# Minibinder design against a Marinobacter DUF4376 protein

An arginine on a helix of the target, a DUF4376 domain-containing protein from Marinobacter, reaches out to hydrogen-bond with the backbone of the binder's loop. That loop joins the two helices of a 63-residue minibinder. All structures here are predicted, and every effect on binding is judged by computation rather than measured.

Target sequence: MKRSLQLNPDNRPATWAQIRERRDAHETAPIATAFGTFDCDPRSDARMAGSIELFDSLPTLQEGKLIWKRADNSFIQLTKAELEQVYAEVKTNRAARGAILHVKAEQFRQMSPAPTPAQLADLSFWLEE

Starting binder: DEIEAIKRELEEVQEEQQSIQIEILSGDDDSVETLKSLFAELKSLNARYKYLEALLEEAEAAQ

Modelled complex:
Amino acid sequence: MKRSLQLNPDNRPATWAQIRERRDAHETAPIATAFGTFDCDPRSDARMAGSIELFDSLPTLQEGKLIWKRADNSFIQLTKAELEQVYAEVKTNRAARGAILHVKAEQFRQMSPAPTPAQLADLSFWLEE
Amino acid sequence: DEIEAIKRELEEVQEEQQSIQIEILSGDDDSVETLKSLFAELKSLNARYKYLEALLEEAEAAQ
Repeated sequence: MKRSLQLNPDNRPATWAQIRERRDAHETAPIATAFGTFDCDPRSDARMAGSIELFDSLPTLQEGKLIWKRADNSFIQLTKAELEQVYAEVKTNRAARGAILHVKAEQFRQMSPAPTPAQLADLSFWLEE
Repeated sequence: DEIEAIKRELEEVQEEQQSIQIEILSGDDDSVETLKSLFAELKSLNARYKYLEALLEEAEAAQ
């Protein structure tokens, strides 16, 4: 029995280039914190670091809080201490996740067959075990 | 006079600070480099504001 030609590239084992591309895309996925999930791309990092440094000079709402937009587009009011905690958690959790992603990419590279692009698109697939 | 000139300059610095703060918090298209430049400019304006406050205090004390 011949198998039909596969026309959907998501069903074929991923190439090393596809594995690396997905690893890099997942590396900046939003990060969960005690205050919700936040963006962690370089722009968001620059805004957060600078906002902490100059917090007292920024427009704030009453009670010394700054409005911040979370990754799900919800808004939260944060004190300086709370923003510092968010930033510390984002940096720590991104670094830890990045280490896992790099180890998993090498493991997937060695698999026969390698995972499919559809499997690699799912961040939780990388974080299993 | 000298005191009123200092007060006017303080108001102008505050307006600049506020404009930059708004861009930092709500500028959707700013690059990372632009954001870093805006924070650096704001830091410089904060230092200028403190200088003008000290100058005003000295000028008022000399009256």

The arginine is the target's Arg43. From there the site runs along the helix through Arg47, Gly50, Leu54 and Ser57 to a loop of Leu58, Pro59 and Thr60, with Trp68 on a nearby strand. Each trial changes the current lead, which at first is the starting binder.

## The arginine end and the middle of the site

Trial 1 makes the replacement L35V in the binder's second helix, where Leu35 rests against the target's Arg43. Judging by the prediction, L35V seems to enhance affinity, and it is kept. Val35 reaches the target's Ala46 and Arg47 as well as Arg43, so a side chain branched close to the backbone may seat better here. Elsewhere, binder Gln21 gains contact with target Thr60, while binder Phe39 loses target Leu54.

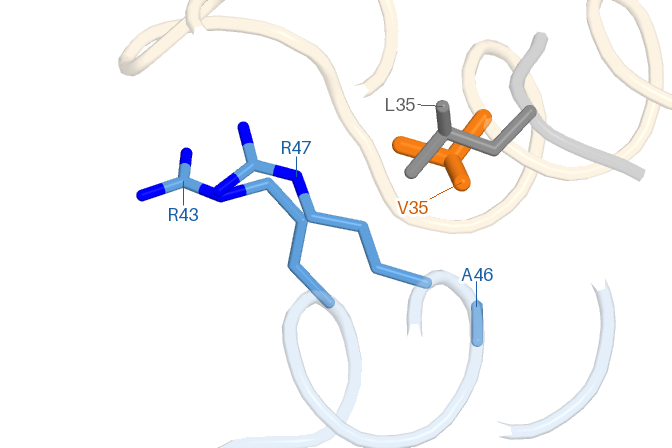
L35V beside target Arg43, Ala46 and Arg47, with the old side chain gray, the new one orange and target residues blue. The close-ups each come from a single predicted structure, whose polar contacts are dashed; only those that persist from model to model count as bonds in the text.

Trial 2 combines I24W, S26Q and F39Q. The binder's Ile24 hydrogen-bonds through its backbone to target Arg47, Ser26 has no lasting contact, and Phe39 lies over the target's Arg47, Gly50 and Ser51. One would expect this variant to bind far more weakly than the current lead. It has no reliable predicted pose. Losing the phenyl ring is a plausible cause, though the replacements cannot be separated.

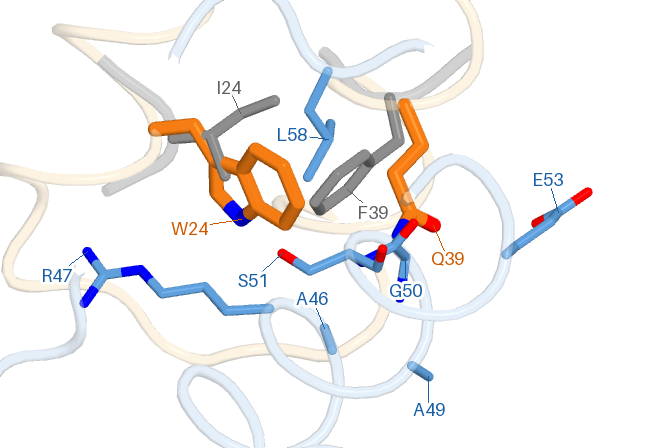
F39Q and I24W laid onto the earlier pose, near target Arg47, Gly50 and Ser51.

## The first helix and the target's loop

Trial 3 pairs Q18L with L25Q. In the current lead, Gln18 sits against target Pro59 and Leu25 against target Trp68. The variant's predicted affinity comes out ahead, and both replacements carry forward. Leu18 only grazes the target's Pro59 and Thr60, while Gln25 hydrogen-bonds to Thr60. The new bond may help, but either replacement could be responsible.

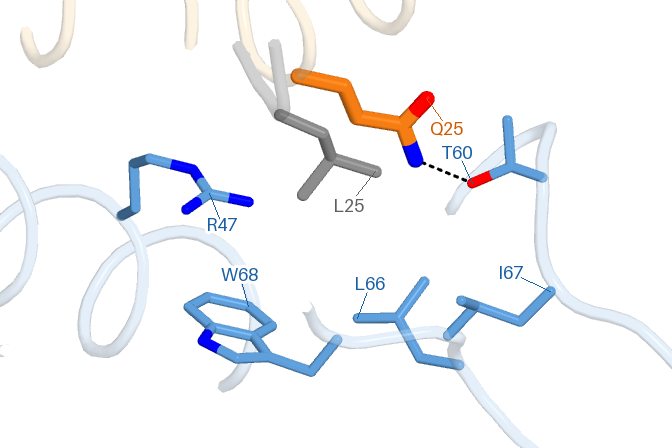
L25Q among target Arg47, Thr60 and Trp68.

## The second helix and the connecting loop

Trial 4 introduces F39Y, L42M and N46T. The binder's Phe39 covers the patch around target Gly50, Leu42 touches target Leu54, and Asn46 both contacts and hydrogen-bonds to target Ser57. The binder bearing all three is predicted to underperform the current lead by a wide margin. Its placement on the target is uncertain. Tyrosine's hydroxyl might lack room, but the other changes are suspects too.

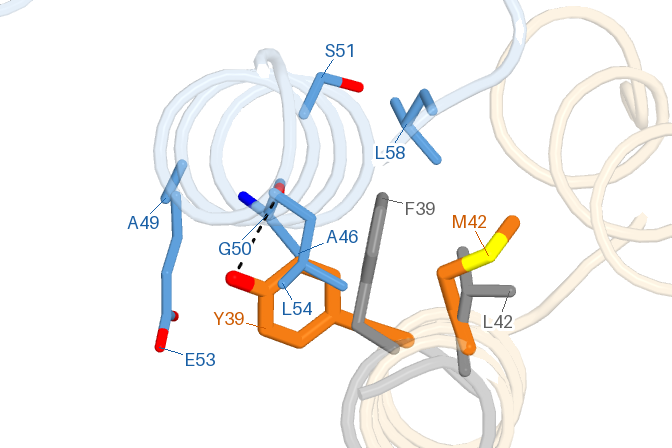
F39Y and L42M facing target Gly50, Ser51 and Leu54.

Trial 5 tests L18Y with D30L. Leu18 brushes the target's Pro59 and Thr60, and Asp30, in the binder's loop, offers its backbone to target Arg43. Benchmarked against the current lead, the variant ranks lower for predicted binding. Tyr18 packs against Thr60 and Leu30 keeps the backbone bond, so the contacts do not explain the drop. Losing a negative charge near the arginine may contribute.

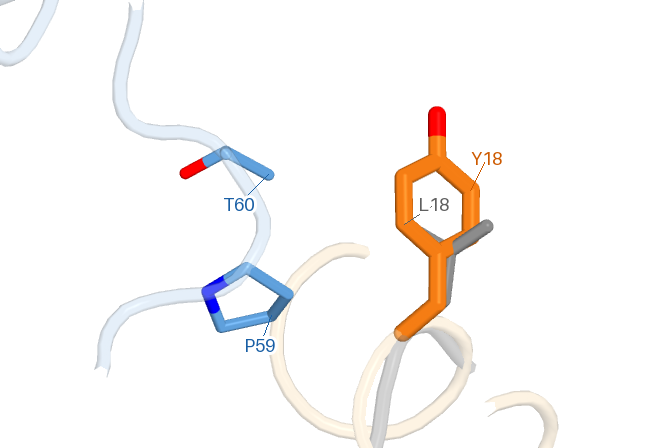
L18Y next to target Pro59 and Thr60.

Trial 6 makes F39L alone, replacing the ring that spans the target's Arg47, Gly50 and Ser51. When it is introduced, predicted binding is greatly weakened. No dependable pose emerges, so hydrophobicity alone appears insufficient. Glycine has no side chain and leaves a shallow hollow on a helix, which a flat phenyl ring probably fills better than a branched leucine.

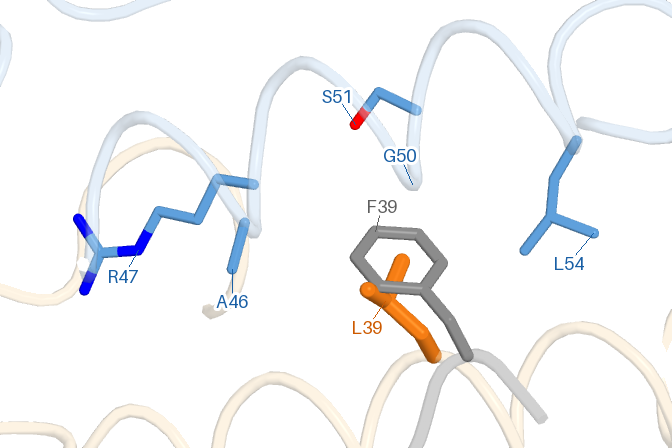
F39L over target Arg47, Gly50 and Ser51.

Trial 7 brings together K36F, K43H and N46Q. The binder's Lys36 skims target Ala46, Lys43 forms a salt bridge with target Glu53 and leans on Leu54, and Asn46 bonds to target Ser57. In the model, the set seems to diminish affinity sharply. The binder cannot be placed with confidence. Histidine is shorter than lysine and mostly uncharged, so it would probably forfeit the salt bridge, though its share of the loss is unknown.

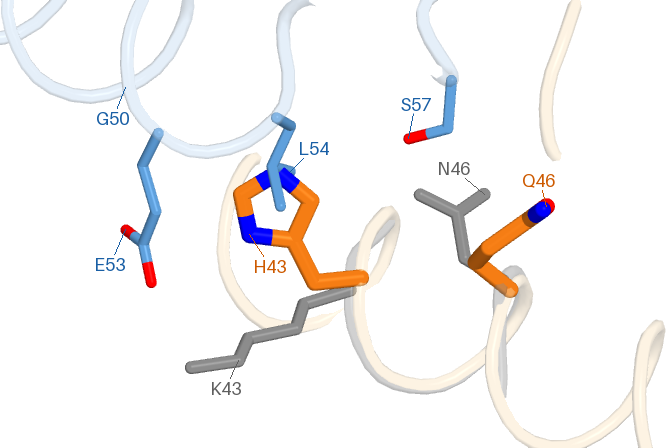
N46Q and K43H laid onto the earlier pose, beside target Glu53, Leu54 and Ser57.

Trial 8 applies V32F, F39V and N46F. The binder's Val32 nestles against the target's Pro42 and Arg43, Phe39 covers target Gly50, and Asn46 meets target Ser57. One would expect much weaker binding than with the current lead. The pose is again unresolved. Valine is even smaller than the leucine tried at 39, which could suffice as an explanation, although the new rings may also crowd the interface.

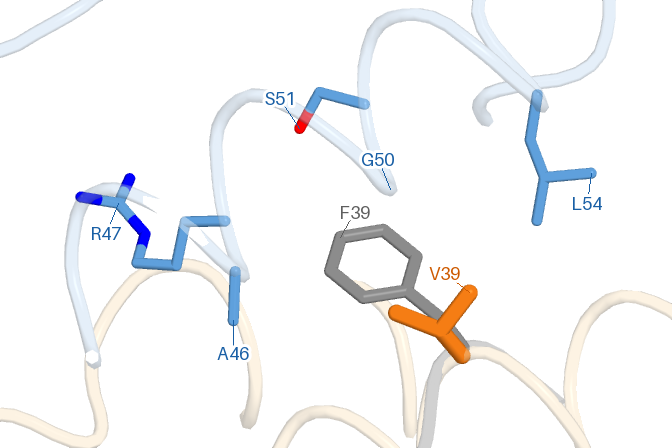
F39V laid onto the earlier pose, above target Arg47, Gly50 and Ser51.

## Around Arg47, Trp68 and Leu58

Trial 9 combines Q21L, Q25F and V35I. The binder's Gln21 touches the target's Pro59 and Thr60, both glutamines hydrogen-bond to Thr60, and Val35 contacts the target's Arg43, Ala46 and Arg47. The variant's computed affinity comes out ahead, making it the current lead. Leu21 now packs against Pro59, as does binder Leu18. Phe25 lies against Arg47 and Trp68, and Ile35 keeps valine's partners and its branching near the backbone. Together, the nonpolar contacts seem to outweigh the lost hydrogen bonds.

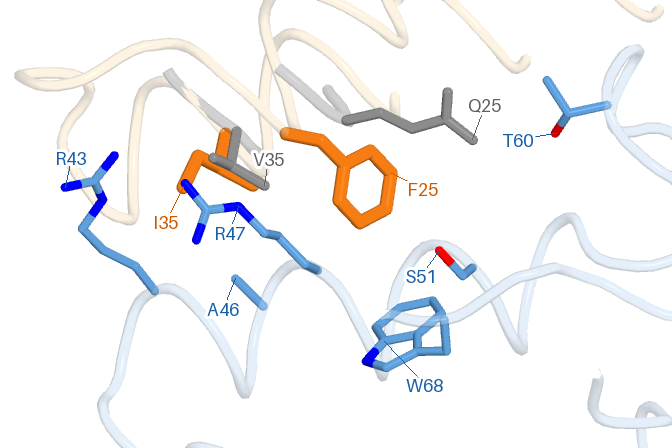
V35I and Q25F with target Arg43, Ala46, Arg47 and Trp68.

Trial 10 makes N46M, replacing the binder asparagine that touches and hydrogen-bonds to target Ser57. The binder bearing it is predicted to outperform the current lead and takes its place. Met46 reaches the target's Leu54, Ser57 and Leu58, and binder Leu21 also gains Leu58. A long, flexible, nonpolar side chain probably suits these leucines better than an amide does.

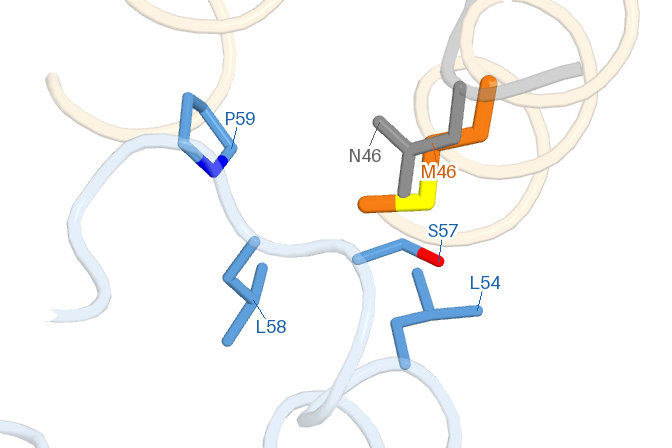
N46M beside target Leu54, Ser57 and Leu58.

Trial 11 tests I24D, at a binder position whose backbone bonds to target Arg47. Benchmarked against the current lead, it ranks far lower for predicted binding. No trustworthy pose is found, even though an acid near arginine might look attractive. Aspartate favors helices poorly and may disturb the backbone that presents the bond, or remove packing that supports it.

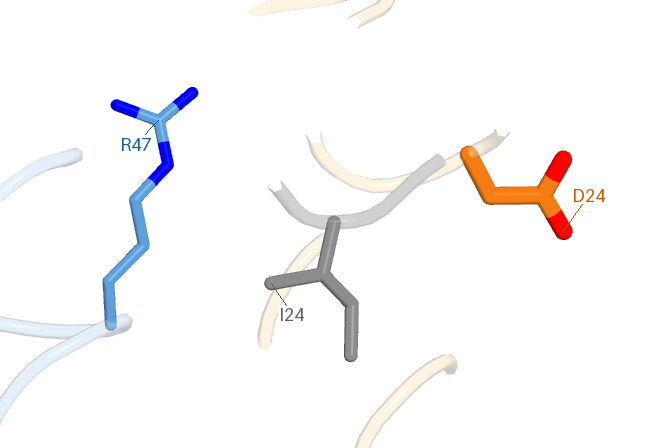
I24D laid onto the earlier pose, next to target Arg47.

Trial 12 makes F25W, enlarging the binder ring that touches the target's Arg47 and Trp68. With it, predicted binding is weakened. Trp25 has the same partners, so the contacts offer no explanation. The larger ring may simply fit less comfortably.

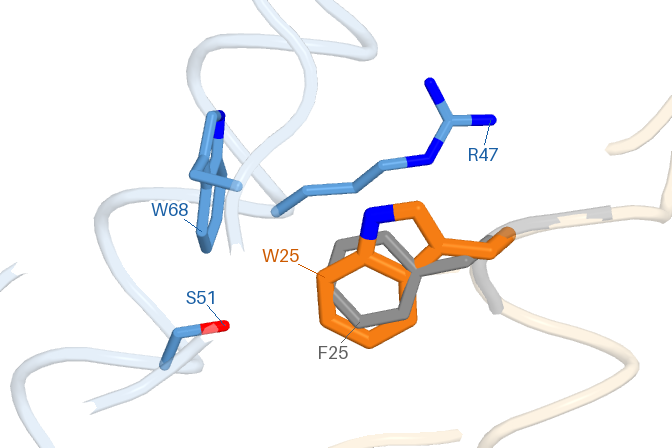
F25W with target Arg47, Ser51 and Trp68.

Trial 13 tries M46Q, where the binder's methionine spans the target's Leu54, Ser57 and Leu58. The replacement seems to diminish predicted affinity. Gln46 retains only Ser57. Since glutamine is about as long as methionine, nonpolar character probably matters more than reach alone.

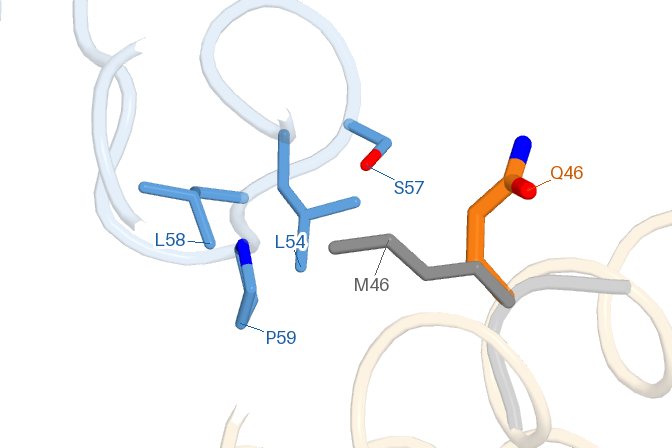
M46Q facing target Leu54, Ser57 and Leu58.

## The edges of the interface

Trial 14 pairs F25W with D30Y. The binder's Phe25 contacts the target's Arg47 and Trp68, and the Asp30 backbone bonds to target Arg43. One would expect the pair to bind more weakly than the current lead. Trp25 keeps its partners and binder Ile24 gains packing against Arg47, but Tyr30 hardly meets Arg43, and binder Gly27 loses its backbone bond to it. The loop appears loosened, though F25W alone already lowers the prediction.

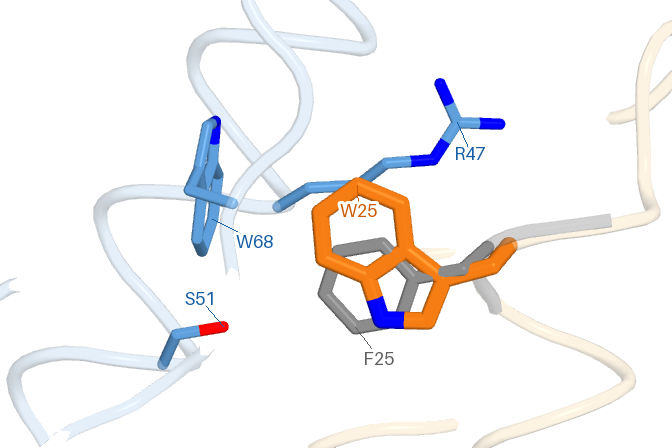
F25W near target Arg47, Ser51 and Trp68.

Trial 15 makes K50A at a binder lysine with no persistent target contact. Predicted affinity comes out about even, and the current lead stays. Ala50 makes no lasting contact either, suggesting that this position lies outside the working interface.

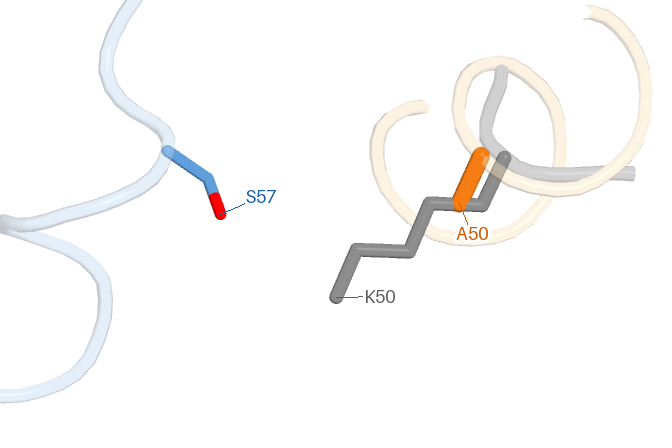
K50A with target Ser57.

Trial 16 combines Q14R, D30H and M46Q. The binder's Gln14 grazes target Pro59, Asp30 bonds through its backbone to target Arg43, and Met46 contacts the target's Leu54, Ser57 and Leu58. This variant is predicted to underperform the current lead badly. Arg14 hydrogen-bonds to the Ser57 backbone, but His30 scarcely reaches Arg43 and Gln46 keeps only Ser57. The drop exceeds that of M46Q alone, so one or both of the other replacements probably add to it.

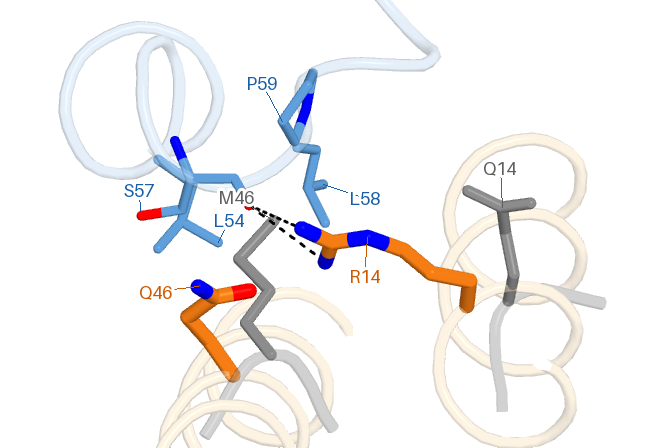
M46Q and Q14R around target Leu54, Ser57, Leu58 and Pro59.

## What the target wants

The best design comes from trial 10 and differs from the start by Q18L, Q21L, L25F, L35I and N46M. It is predicted to bind far better than the starting binder, with a confidently modelled interface.

Final binder: DEIEAIKRELEEVQEEQLSILIEIFSGDDDSVETIKSLFAELKSLMARYKYLEALLEEAEAAQ

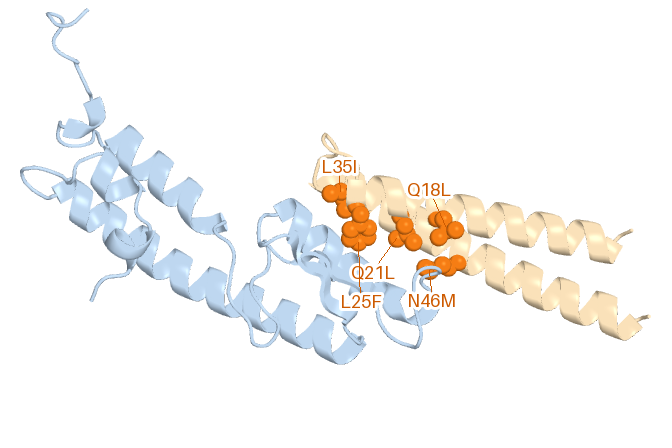
The final complex, with the target pale blue, the binder pale orange and side chains that differ from the start as orange spheres.

The predictions favor a largely nonpolar binder face, with Phe39 over target Gly50 and Met46 against the target's Leu54 and Leu58. Keeping Ile24, whose backbone bonds to target Arg47, is also favored, as is valine or isoleucine at 35 against the arginine-bearing helix. The leucines at 18 and 21 on target Pro59, and Phe25 against the target's Arg47 and Trp68, have support as parts of combined changes.

The favored designs also retain the binder's Val32 and Leu42, the salt bridge from Lys43 to target Glu53, and the backbone bonds from Gly27, Asp28 and Asp30 to target Arg43, though none is tested alone. The predictions argue most strongly against leucine at 39 and aspartate at 24, and also against tryptophan at 25 and glutamine at 46. Every variant lacking Phe39 or Asp30 fares worse in the models, so both are best left in place.